# Mutating a minibinder against a plasmid stabilization protein

Our target was a plasmid stabilization protein from Thermoanaerobacteraceae.

Target sequence: MRTCSKMYKVKLAKEAVKFTEKCNSNTKEKIKEAIEKIAQSPYVGKNIKKLKDKFPPLYRYRVGNIRIIYQIQKGEKIIFIVTIGYRGDVYK

Starting binder: SINFSPEIERLAGEFLAAVKAGAPESEIKKAGAKLFNEVKKEFGLSDNDAQGMYEQYYDEGKDMSLEQMLNDMKSVVADIVADNQ

Predicted complex (target, then binder):
């Protein structure tokens, strides 16, 4: 069944899970909504930017002062959330 | 490599001009619908991808030349098409 649901399966790295678990409920909800938006259209969108100096390519989704860093596993329709953190902290 | 039709190039110019002029959102949305529905049709993109392109270039277009926007669009379309293989 193909409705308006997510097109991509999402997997989170341990670091991203740990960051999310430490967030308050409002922030957790914003992160959840962001991940749903990423899964609908991971290559392009208002809050999405491709990080040019990375290989394999990484993408950033911004949620206020939070950044979600992910990669797209081409052909498999899998989005791997590499890290979630505050702006400035995720670009290590 | 991705080559845009003259129609897409013309529509991109109209969309970007509207964005840079600070036109009413309804006017920009209309121009965006023409452009990104044509890109969607020509390259077999999803509705979600077309909407994402609109949202990105609506937000960022004021800081781009037409050439920059077209090149960025080509890169995005190329990535999406490759992923759909």

Every structure and every effect on binding here was a computer prediction, not a measurement.

## Gln56Ile and Asp83Leu

We began with Gln56Ile and Asp83Leu. The binder's Gln56 had hydrogen-bonded to the backbone of target Gly45, while Asp83 had hydrogen-bonded to target Tyr8, Tyr43 and Gly75 and formed a salt bridge with Lys77.

The predicted outcome was a steep decline from the parent, our starting binder. No reliable pose emerged, plausibly because hydrocarbon side chains could not replace those polar bonds.

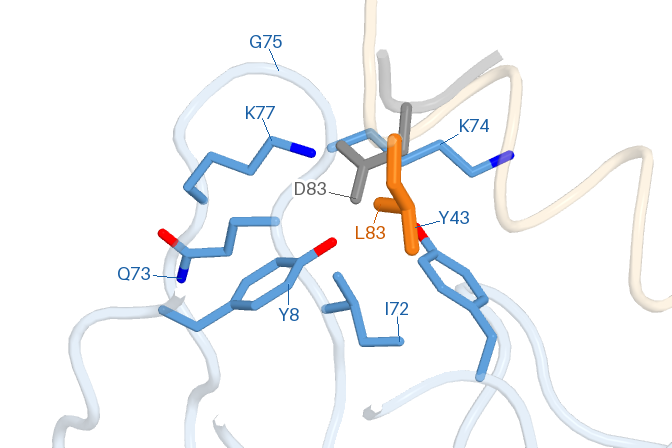
Asp83Leu is overlaid on the parent's pose near target Tyr8, Tyr43 and Lys77, with the old side chain gray, the new one orange and target residues blue. In every panel, a dashed line is a polar contact in that particular model; some don't hold up in repeat predictions, and the text doesn't count them.

## Ala17Lys and Gly52Asp

Next came Ala17Lys and Gly52Asp. Ala17, in the binder's first helix, had no lasting target contact; Gly52, in the third, brushed target Ser41, Val44, Gly45 and Lys46.

According to the prediction, the pair made the binder far worse at holding the target. Its placement became uncertain, perhaps because aspartate crowded a spot where glycine had allowed a close approach.

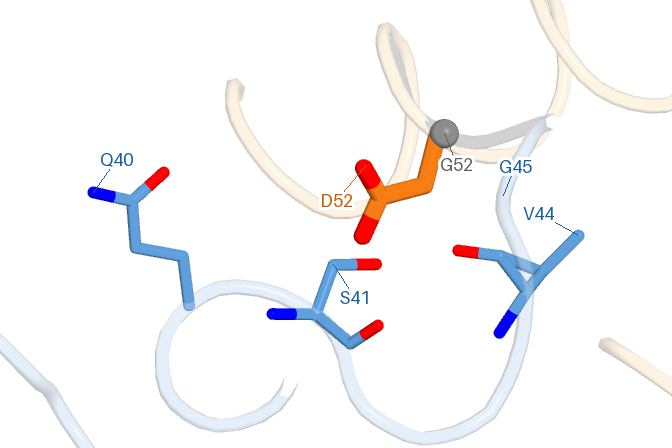
Gly52Asp is overlaid on the parent's pose beside target Ser41, Val44 and Gly45.

## Asn48Tyr and Gly52Glu

This design combined Asn48Tyr with Gly52Glu. The binder's Asn48 had rested against target Gln40, one helical turn from the lightly touching glycine.

The mutations appeared highly detrimental to predicted binding, leaving no convincing pose. Crowding at position 52 was again plausible, although the bulky tyrosine could also have contributed.

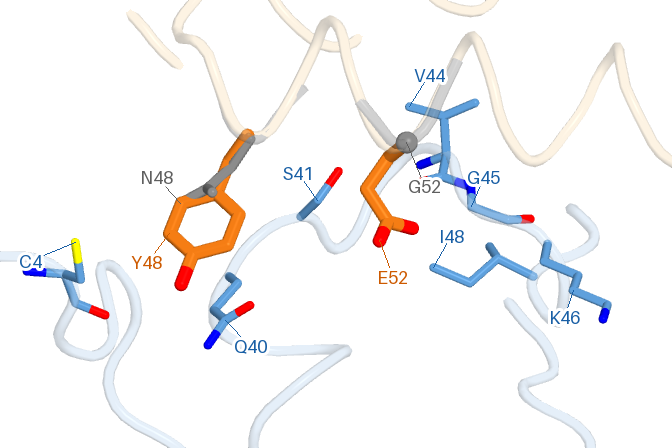
Gly52Glu and Asn48Tyr are superimposed on the parent's pose near target Gln40, Ser41 and Val44.

## Gly52Ser and Asp59Asn

Gly52Ser put a small side chain at the same spot. With it came Asp59Asn, where the binder had packed against target Lys46 and paired with Arg62.

Bearing these substitutions, the binder was predicted to bind far less strongly and could not be placed reliably. Even serine may have been too large, but the missing charge at 59 offered another explanation.

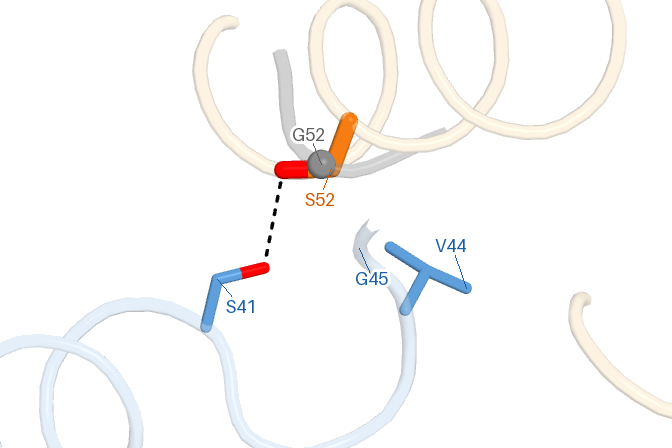
Gly52Ser is shown with target Ser41, Val44 and Gly45.

## Gly52Ser, Gln56Met and Asp83Glu

Here Gly52Ser joined Gln56Met and Asp83Glu. The first two positions had faced target Val44 and Gly45, and the third had held the polar network around target Tyr8 and Tyr43.

Modelled binding deteriorated sharply versus the parent, with no trustworthy pose. Glutamate kept the charge but lengthened its reach, so it could have disturbed that network; the three effects were inseparable.

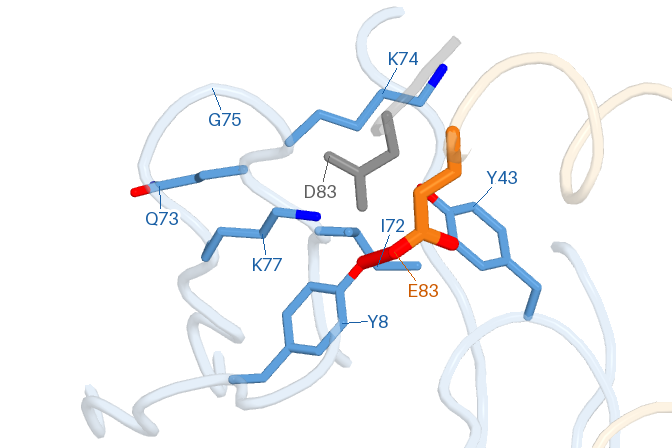
Asp83Glu is shown among target Tyr8, Tyr43, Lys74 and Lys77.

## Asp49Asn, Glu55Val and Gln56His

Asp49Asn, Glu55Val and Gln56His all lay in the binder's third helix. Asp49 had hydrogen-bonded to target Ser41, Glu55 had grazed target Lys46, and Gln56 had contacted target Val44 and Gly45.

The computed outcome was a decline in binding. The pose was unresolved, but removing two acids may have weakened attraction to this lysine-rich surface.

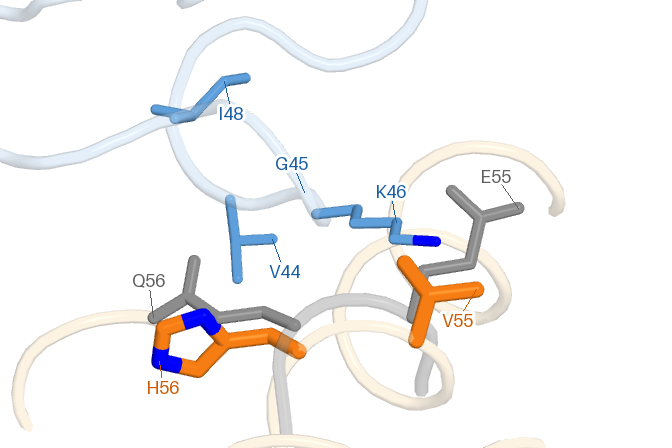
Gln56His and Glu55Val appear beside target Val44, Gly45 and Lys46.

## Gln56Met, Ile80Val and Asp83Glu

Gln56Met and Asp83Glu returned at those two hydrogen-bonding positions, now with Ile80Val. In the binder's fourth helix, Ile80 had leaned on target Tyr43.

According to the prediction, this binder held the target about as well as the parent, which was retained. It sat differently, however: Met56 met target Tyr43, Val80 skimmed target Val44, and Glu83 lay against target Lys46. The tie therefore did not show that these residues suited the original arrangement.

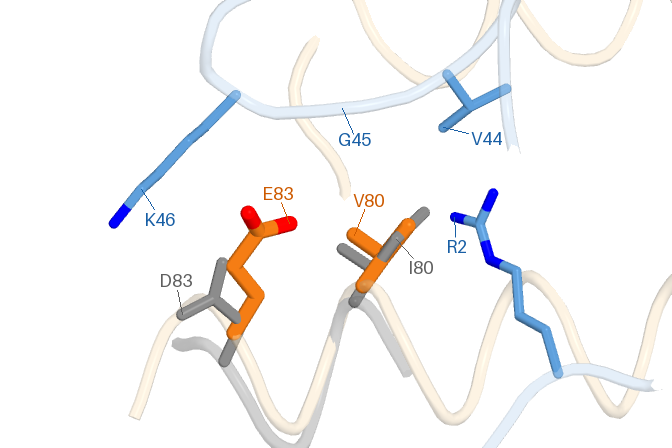
Asp83Glu and Ile80Val appear near target Val44 and Lys46, with the parent overlaid on the new pose.

## Asp59Tyr, Glu60Tyr and Asp79Phe

Asp59Tyr, Glu60Tyr and Asp79Phe exchanged three binder acids for aromatic rings. Asp59 had paired with target Arg62, and Asp79 with target Lys50 and Lys74, while Glu60 had no consistent partner.

The exchange appeared very damaging to predicted binding. No dependable pose remained, probably reflecting the loss of those salt bridges.

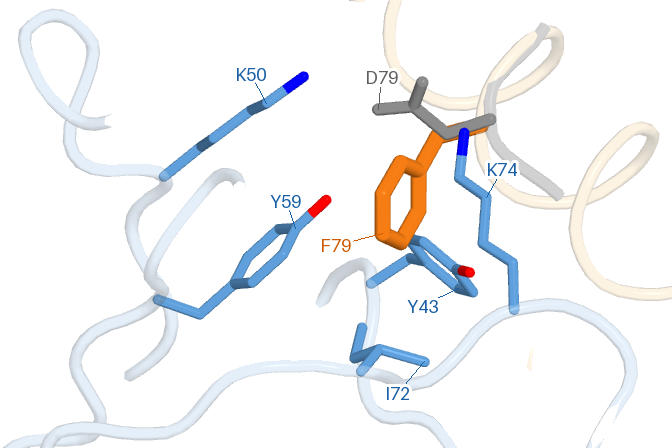
Asp79Phe is overlaid on the parent's pose among target Tyr43, Lys50 and Lys74.

## Leu66Ala, Asp72Glu and Ile80Met

Leu66Ala, Asp72Glu and Ile80Met all fell in the binder's fourth helix. Of the old residues, only Ile80 had steadily touched the target, at Tyr43.

With these substitutions, the binder was predicted to bind far more strongly, and it became the parent. Met80 still rested on target Tyr43, Glu72 just reached target Lys49, and Ala66 made no lasting contact.

Elsewhere, binder Gly52 and Gln56 gained hydrogen bonds to the backbones of target Gly45 and Ile48, respectively, and binder Glu60 paired with target Lys49. Contacts from binder Asn48, Asp49 and Gln56 to target Gln40, Ser41 and Val44 disappeared. Flexible methionine may have let the helices settle differently, though no single mutation could take the credit.

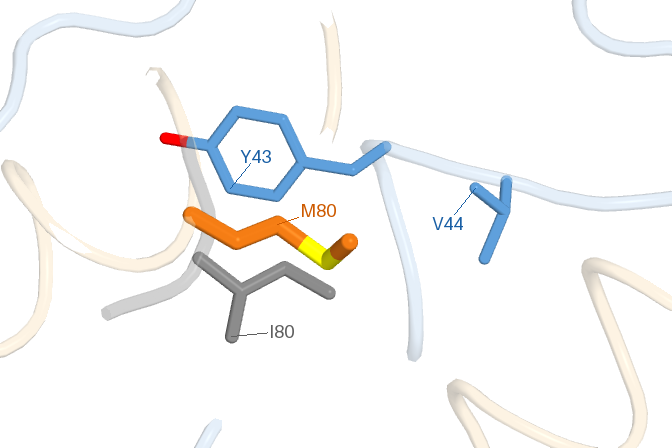
Ile80Met is shown beside target Tyr43 and Val44.

## Gln56His, Asp59Asn and Glu60Ala

On this new parent came Gln56His, Asp59Asn and Glu60Ala. The glutamine had bonded to the backbone of target Ile48, and the acids had paired with target Arg62 and Lys49.

Computed binding fell far below the parent's, and the pose became uncertain. Neutralizing both acids likely cost the third helix much of its grip.

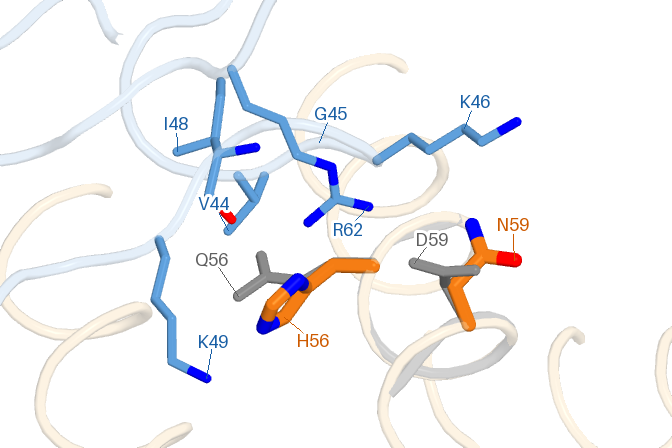
Gln56His and Asp59Asn are superimposed on the parent's pose near target Gly45, Ile48 and Arg62.

## Glu60Gln and Asp79Ser

The next design carried Glu60Gln and Asp79Ser. Binder Glu60 had paired with target Lys49; Asp79 had bridged target Lys50 and Lys74 and hydrogen-bonded to Tyr59.

The predicted result was a large decline, without a credible pose. Both replacements were polar but neutral, suggesting that charge mattered at one or both sites.

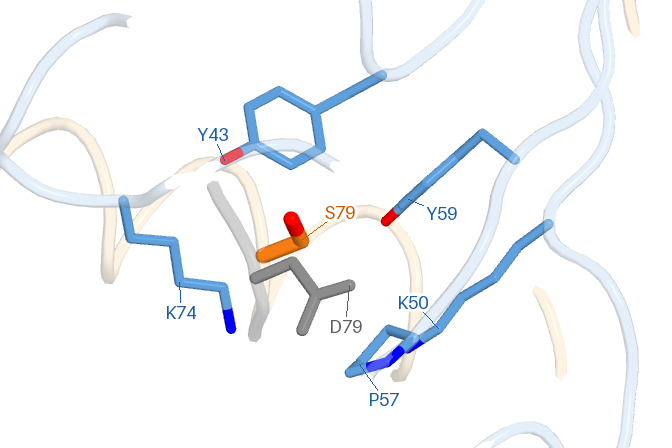
Asp79Ser is overlaid on the parent's pose near target Lys50, Tyr59 and Lys74.

## Ser75Glu, Asp79Trp and Asp83Trp

Ser75Glu, Asp79Trp and Asp83Trp ran along one face of the binder's fourth helix. Ser75 had hydrogen-bonded to target Lys50, and both aspartates had engaged target tyrosines and lysines.

The prediction made this binder much worse at holding the target, with no clear placement. The tryptophans presumably sacrificed salt bridges while adding bulk that was hard to accommodate.

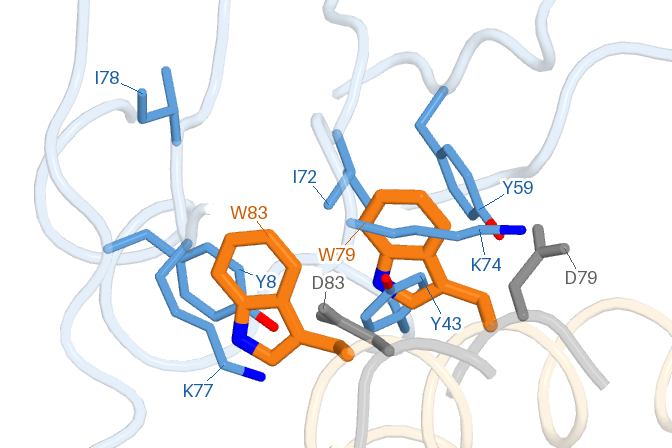
Asp79Trp and Asp83Trp are laid over the parent's pose among target Tyr43, Lys74 and Lys77.

## Glu25Lys and Val39Ile

Glu25Lys and Val39Ile took us to the binder's second helix, where neither old residue had maintained contact with the target.

The pair appeared beneficial to predicted binding, and this design became the parent. Neither new residue touched the target steadily either, so the contacts did not explain the gain.

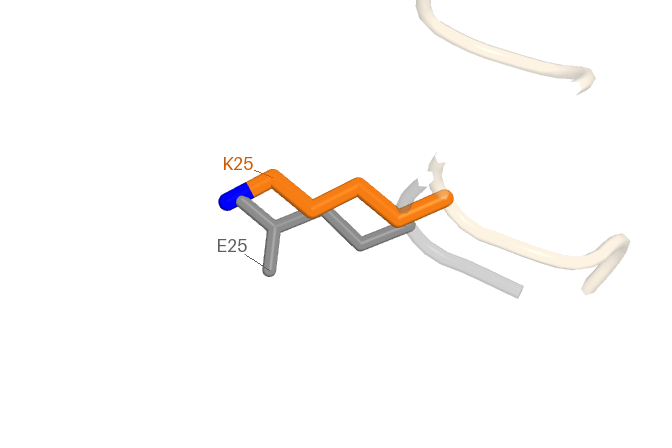
Glu25Lys is shown with no target residue near enough to draw.

## Glu55Asp and Met80Val

Glu55Asp and Met80Val shortened two binder side chains, which had rested on target Lys46 and Tyr43, respectively.

Carrying both, the binder was expected to bind far less strongly. Asp55 lost steady contact, while Val80 still met target Tyr43. Binder Asp59 picked up packing against target Lys46, and binder Asp79 lost its packing against target Lys74. Reduced reach at either mutated position may have loosened the fit.

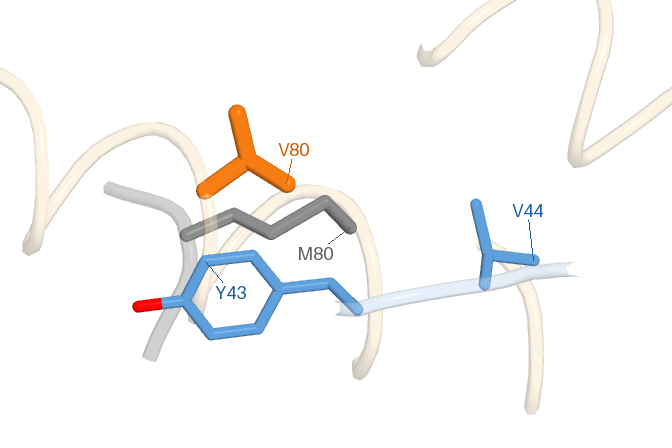
Met80Val appears next to target Tyr43 and Val44.

## Asp79Glu and Asp83Leu

Asp79Glu and Asp83Leu altered the binder's acids beside target Tyr43, which between them had paired with target Lys50, Lys74 and Lys77.

Predicted binding deteriorated greatly versus the parent, and no pose was dependable. Leucine could not reproduce the side-chain bonds at 83, so whether glutamate alone was tolerable at 79 remained open.

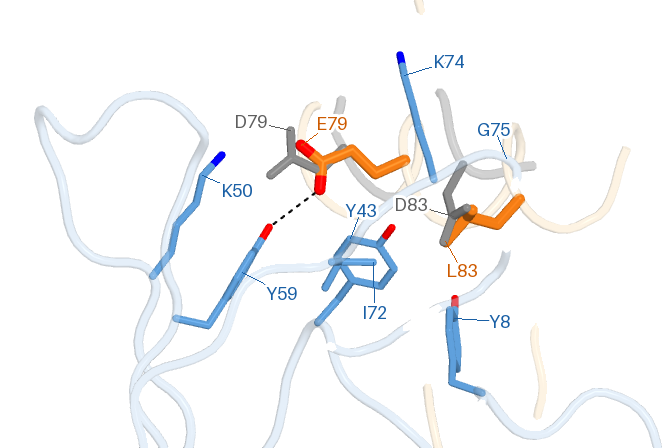
Asp83Leu and Asp79Glu are shown with target Tyr8, Tyr43, Lys50 and Lys74.

## Ala66Leu and Met80Ile

Ala66Leu and Met80Ile restored two of the binder's starting residues. Ala66 had lacked a steady partner, whereas Met80 had lain against target Tyr43.

The modelled outcome was a decline. Ile80 still touched that tyrosine and Leu66 gained no lasting contact, so the contacts gave no clear reason. Methionine may have fitted better than the branched isoleucine or valine, but position 66 could also have mattered.

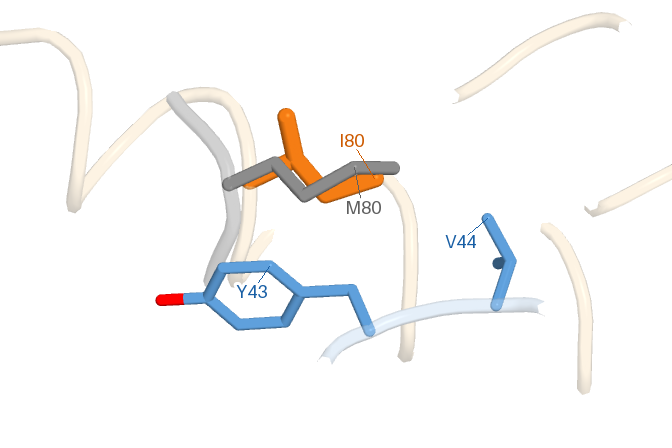
Met80Ile is drawn beside target Tyr43 and Val44.

## Val76Asn and Asp83Glu

This design paired Val76Asn with Asp83Glu. Binder Val76 had nestled against target Tyr43, Lys50 and Tyr59, while Asp83 had kept its network with target Tyr8, Tyr43, Gly75 and Lys77.

According to the prediction, the binder became far worse at holding the target, and its position was unresolved. A polar amide may have suited the aromatic patch poorly, and the longer acid may have strained the network.

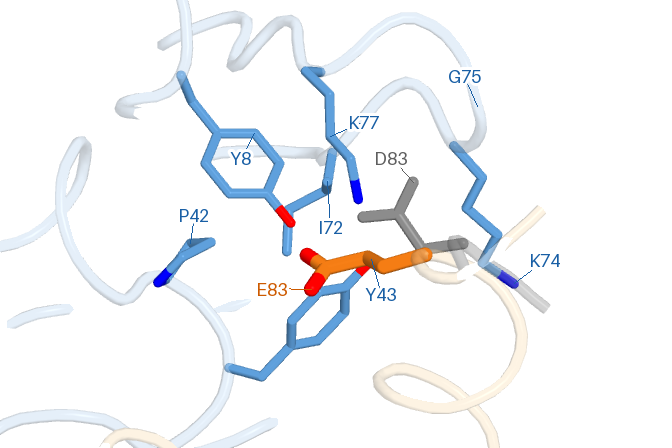
Asp83Glu is overlaid on the parent's pose near target Tyr8, Tyr43 and Lys77.

## What the target wanted from a binder

The best design carried Leu66Ala, Asp72Glu and Ile80Met together with Glu25Lys and Val39Ile. It was predicted to bind far better than the start, with a confidently modelled interface.

Final binder: SINFSPEIERLAGEFLAAVKAGAPKSEIKKAGAKLFNEIKKEFGLSDNDAQGMYEQYYDEGKDMSAEQMLNEMKSVVADMVADNQ

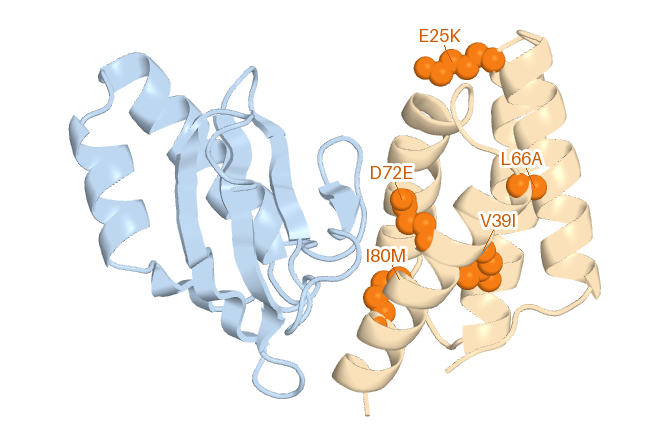
The final complex shows the target in pale blue and the binder in pale orange, with side chains changed from the start as orange spheres.

The predictions favored an acidic face on the binder's third and fourth helices. Asp59 paired with target Arg62, and Glu60 and Glu72 with target Lys49, while Glu55 rested on target Lys46. The short aspartates at 79 and 83 joined salt bridges to target Lys50, Lys74 and Lys77 with hydrogen bonds to nearby tyrosines.

They also favored nonpolar packing, with binder Met53 on target Val44 and binder Val76 and Met80 on target Tyr43. Neutral polar side chains completed the fit: binder Gln56 bonded to the target backbone at Gly45 and Ile48, and binder Ser75 to target Lys50.

The predictions disfavored designs that gave binder position 52 a side chain, made 76 polar, or replaced the salt-bridging acids with neutral or bulky residues. Since mutations always came in groups, each of these preferences remained an inference.